Student: The target is the protein with UniProt accession F1RD40.

Target sequence: FNISVQSGYEAISQELCVVTCLKDLTSVVDIKTSSRPAMIGSLTDGSTETFWESGDEDKNKTKSITISCVKGINASYVSVHVDNSRDIGNKVTSMIFLCGKAVEDLCRIKQIDLDSRHMGWVTSELPGGDHHVIKIELKGPENTLRVRQVKVLGWKEGESIKIAGQISASVAQQKNCEA

Starting antibody Fv: VH: QVQLVQSGAEVKKPGASVKVSCKASGYTFTSYDIHWVRQATGQGLEWMGWMHPYSGDTYYAQKFQGRVTMTRNTSISTAYMELSSLRSEDTAVYYCAREGMNYPYFDYWGQGTTVTVSS VL: QSVLTQPPSVSAAPGQKVTISCSGSSSNIGEKYVHWYQQLPGTAPKLLIYQNNKRPSGIPDRFSGSKSGTSATLGITGLQTGDEADYYCATWDSSLSAGVVFGGGTKLTVL

Tutor: Every structure and effect we discuss comes from computational prediction rather than measurement.

Student: Numbering each chain sequentially, would heavy-chain W50Y/H52W be predicted to tighten or loosen the grip on the target?

Tutor: Loosen it, by a large predicted margin. In the starting design, heavy-chain W50 rests against target K59, and heavy-chain H52 against target N60. The variant has no reliable pose, so I can't say whether the smaller ring at 50 or the larger one at 52 is responsible.

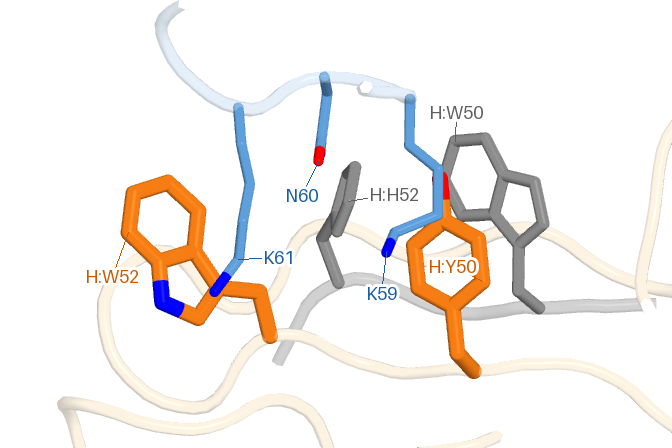
Heavy-chain W50Y/H52W near target K59, N60 and K61, with old side chains gray, new ones orange and target residues blue. These views use one predicted model apiece and draw its polar contacts as dashes; some don't hold up in repeat predictions, and the text doesn't count them.

Student: In what direction, if any, would light-chain W92Y/A98R move predicted binding?

Tutor: Sharply downward. Light-chain W92 hydrogen-bonds to target D56 and lies against D56, E57 and K59, while light-chain A98 only grazes D56. Tyrosine may cover that patch less well, or arginine may crowd it, but the variant can't be placed confidently.

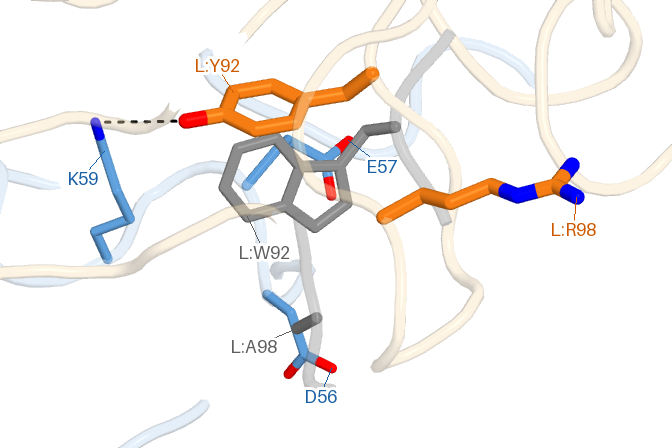
Light-chain W92Y/A98R with target D56, E57 and K59.

Student: Tag heavy-chain M101Y with light-chain E31F as better, worse or a tie.

Tutor: Worse, and far worse in the prediction. Heavy-chain M101 touches target V103, and light-chain E31 forms a salt bridge with target R36. No dependable pose emerges, though phenylalanine has no charge with which to keep that bridge.

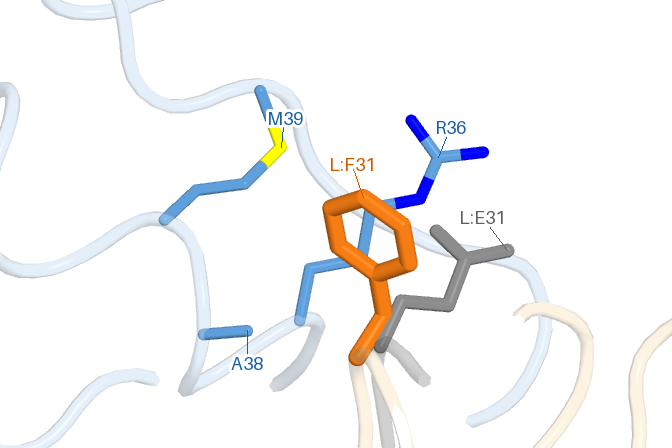
Light-chain E31F with target R36, A38 and M39.

Student: Would trading the current lead for heavy-chain E99D with light-chain A98R improve our hit?

Tutor: No, a large predicted setback, with no trustworthy pose. Heavy-chain E99 pairs with target K59 and K61, which the shorter aspartate may struggle to reach. But light-chain A98R, beside target D56, also appears in the second step and could be the cause.

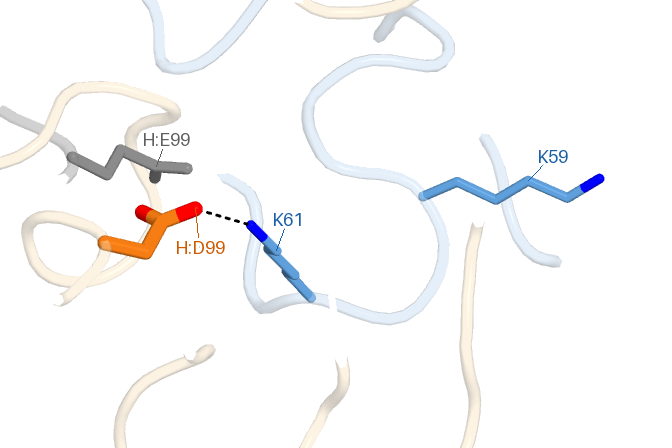
Heavy-chain E99D with target K59 and K61.

Student: Would heavy-chain M101Y with light-chain S94H tighten or loosen the modelled grip?

Tutor: Loosen it, so the start remains the current lead. Heavy-chain Y101 keeps the contact with target V103 and adds packing and a hydrogen bond with K135. Light-chain H94, however, loses serine's hydrogen bond to target D56. That loss may outweigh the gains, though neither swap is tested alone.

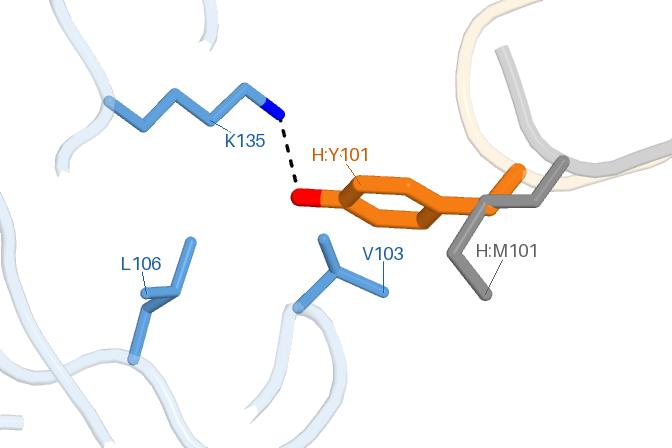
Heavy-chain M101Y with target V103, L106 and K135.

Student: Which way, if any, would heavy-chain M101F with light-chain E31D move computed binding?

Tutor: Upward, and both swaps enter the current lead. Heavy-chain F101 sits against target V103 as methionine does. Light-chain D31 keeps the salt bridge to target R36 and now packs against it too, although heavy-chain D57 loses its hydrogen bond to target N60. A rigid hydrophobic ring and a shorter acid may each fit more snugly, but the credit can't be divided.

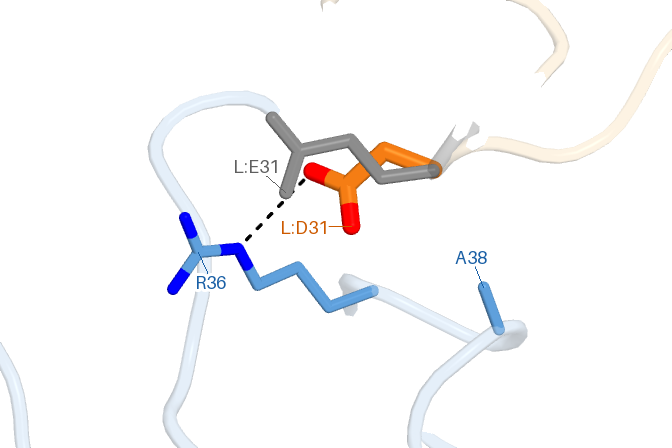
Light-chain E31D with target R36 and A38.

Student: How would you tag light-chain W92D: better, worse or tie?

Tutor: Far worse, as predicted, and its placement is uncertain. The swap removes the broad ring lying across target D56, E57 and K59. It probably also puts a negative charge beside those acidic residues.

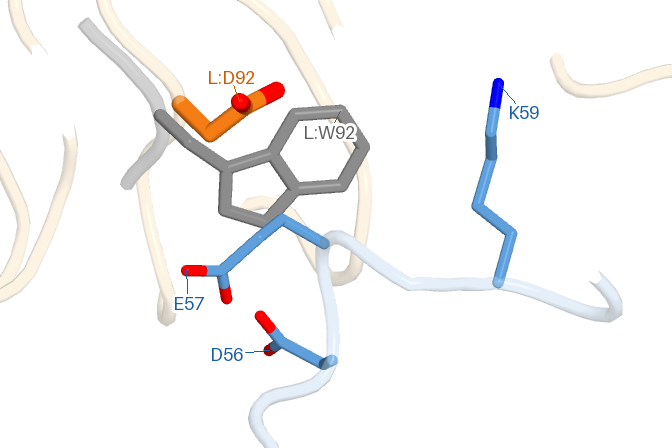
Light-chain W92D with target D56, E57 and K59.

Student: Would adopting heavy-chain N102D improve our hit?

Tutor: Yes, a predicted improvement, and it carries forward. The asparagine only skims target S34, S64, T66 and K135, whereas aspartate makes a salt bridge with target K32. Adding negative charge at nearly the same size seems to suit these lysine-bearing strands. Elsewhere, heavy-chain D57 regains its bond to target N60, while heavy-chain D33 loses a bridge to target K61.

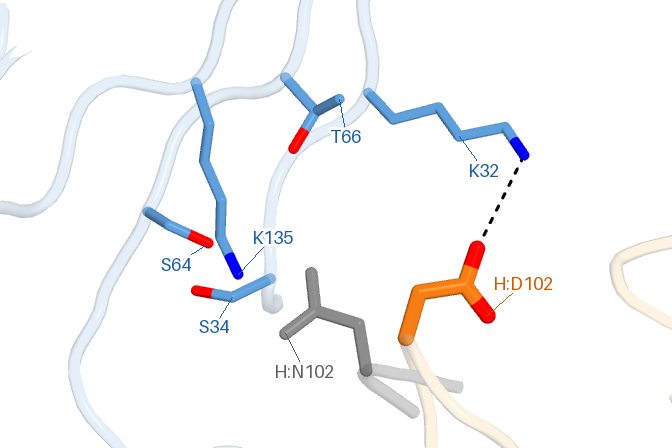
Heavy-chain N102D with target K32, S34, S64, T66 and K135.

Student: Is light-chain Y33W expected to tighten or loosen the grip?

Tutor: Loosen it. Tyrosine rests on target P37, and tryptophan reaches target K32 as well. Other contacts come and go: heavy-chain D33 gains a bridge to target K61, but heavy-chain E99 loses its own, and heavy-chain P104 leaves target E57. The bulkier ring may unsettle the neighbouring heavy-chain loop.

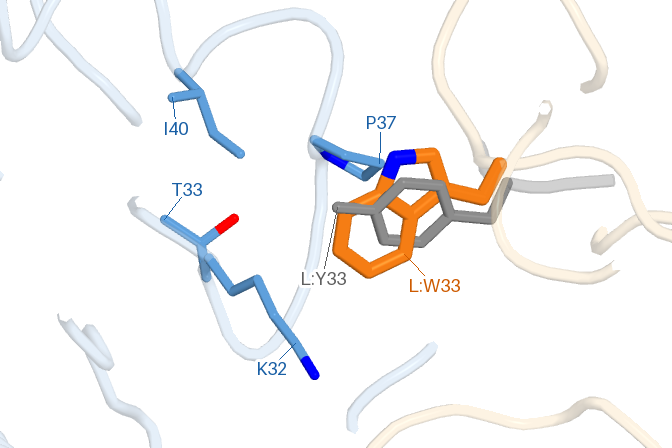
Light-chain Y33W with target K32, T33, P37 and I40.

Student: In what direction, if any, would light-chain Q51S move binding?

Tutor: No direction; predicted binding stays about level, and the current lead stands. Glutamine hydrogen-bonds to target K32, while serine makes no lasting contact. Either that bond is worth little, or new packing elsewhere, such as light-chain A98 against target D56, compensates.

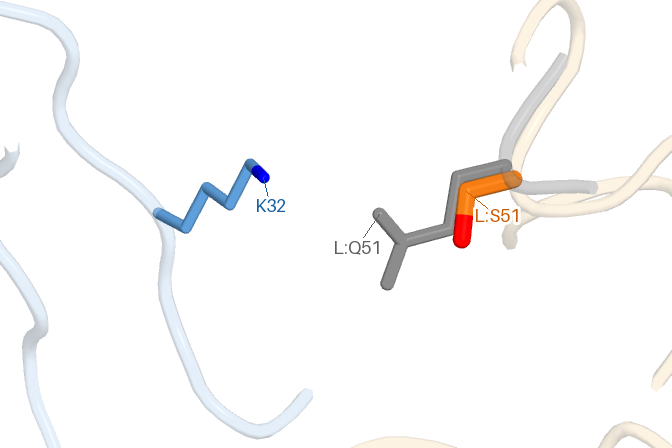
Light-chain Q51S with target K32.

Student: Better, worse or tie for light-chain W92Q?

Tutor: Worse, by a wide computed margin, with no convincing pose. Glutamine is neutral and could in principle donate a hydrogen bond to target D56, as tryptophan does. Charge repulsion therefore can't explain every loss at this position, and the large ring's packing against target D56, E57 and K59 probably matters.

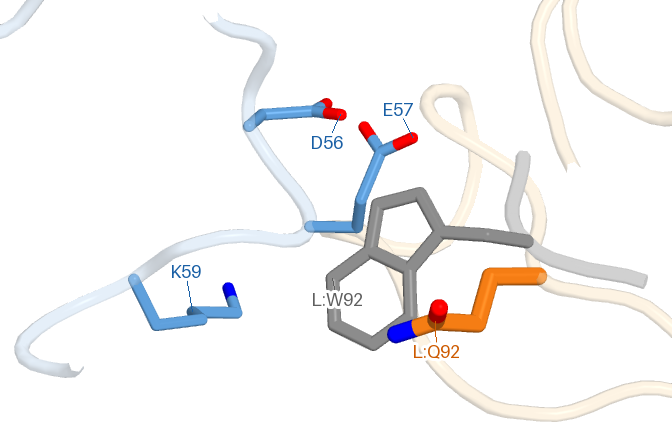
Light-chain W92Q with target D56, E57 and K59.

Student: Would replacing the current lead with its light-chain Q51D variant improve our hit?

Tutor: Yes, a large predicted improvement, making it the current lead. The hydrogen bond to target K32 gives way to a salt bridge and packing. Heavy-chain F101 also gains a backbone hydrogen bond to target K32 and settles against that lysine and T66. Since serine changes little here, the negative charge is the likely benefit.

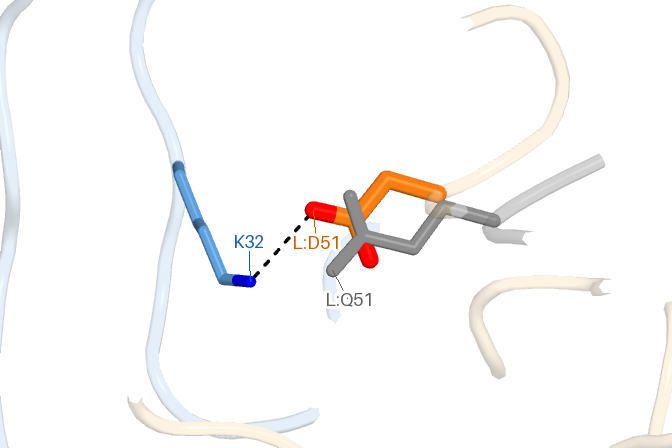
Light-chain Q51D with target K32.

Student: Would heavy-chain F101V with light-chain D31E tighten or loosen the predicted grip?

Tutor: Loosen it. Heavy-chain F101 spans target K32, T66, V103, L106 and K135. Valine keeps the backbone hydrogen bond but packs only against V103. Light-chain E31 still bridges to target R36, trading its packing there for a backbone hydrogen bond with target A38. Lost ring coverage is a plausible cause, though this step doesn't isolate it.

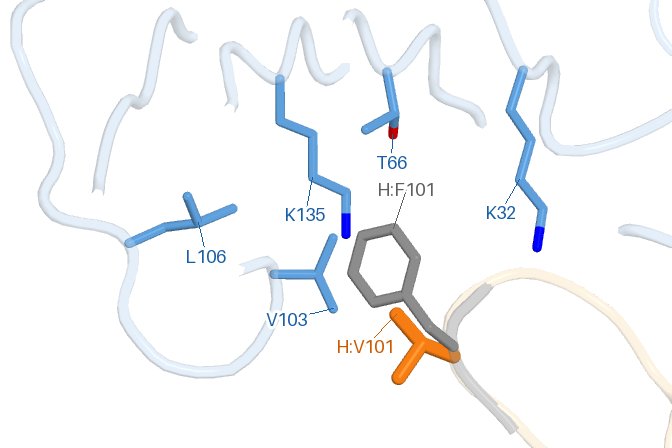
Heavy-chain F101V with target K32, T66, V103, L106 and K135.

Student: Where, if anywhere, would heavy-chain E99Y move modelled binding?

Tutor: Steeply downward. Glutamate's salt bridges to target K59 and K61 vanish, and tyrosine merely brushes K61. The antibody shifts position, separating heavy-chain D33 and W50 from target K59. These loop lysines seem to need an acidic partner here.

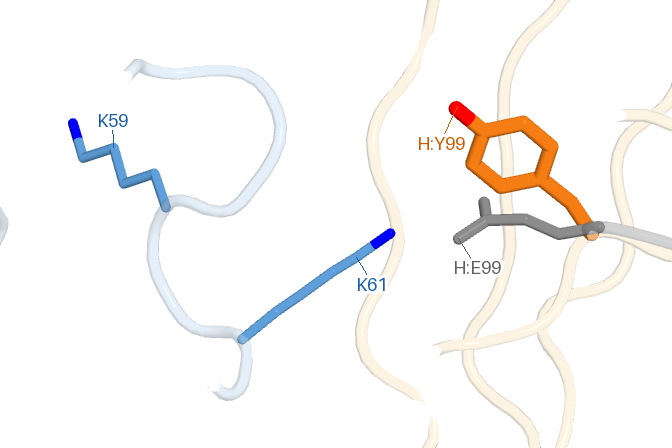
Heavy-chain E99Y with target K59 and K61.

Student: Which design ranks highest overall?

Tutor: The one with heavy-chain M101F/N102D and light-chain E31D/Q51D. It has a confidently modelled interface and is predicted to bind far better than the start.

Its sequence: VH: QVQLVQSGAEVKKPGASVKVSCKASGYTFTSYDIHWVRQATGQGLEWMGWMHPYSGDTYYAQKFQGRVTMTRNTSISTAYMELSSLRSEDTAVYYCAREGFDYPYFDYWGQGTTVTVSS VL: QSVLTQPPSVSAAPGQKVTISCSGSSSNIGDKYVHWYQQLPGTAPKLLIYDNNKRPSGIPDRFSGSKSGTSATLGITGLQTGDEADYYCATWDSSLSAGVVFGGGTKLTVL

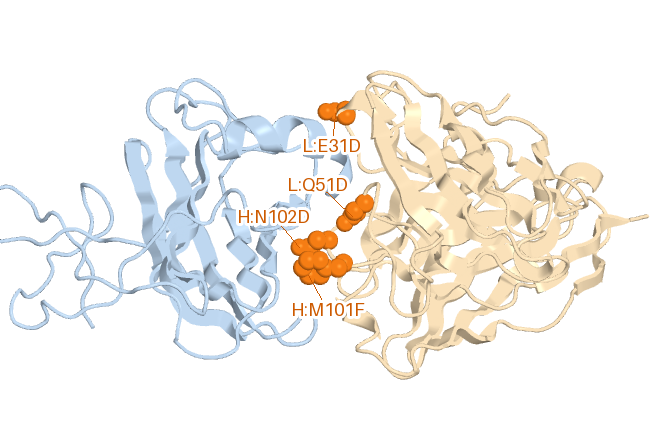
The whole final complex, with the target pale blue, the binder pale orange and side chains that differ from the start as orange spheres.

Student: So what does this target want from a binder?

Tutor: The predictions favor acids facing its basic residues. In the final model, light-chain D51 pairs with target K32, light-chain D31 with target R36, and heavy-chain D33 and E99 with target K59 and K61. Heavy-chain D102 now bridges to target K135 and hydrogen-bonds to S64.

They also favor well-fitted rings: heavy-chain F101 over the patch around target V103, light-chain Y33 on target P37, and light-chain W92 across target D56, E57 and K59, with the small light-chain S94 hydrogen-bonding alongside.

Single swaps argue against replacing light-chain W92 with a smaller polar residue, enlarging light-chain Y33 to tryptophan, or exchanging heavy-chain E99 for tyrosine. Paired swaps suggest, less firmly, keeping heavy-chain W50 and H52, preserving the charge at light-chain 31, and avoiding valine at heavy-chain 101 and arginine at light-chain 98.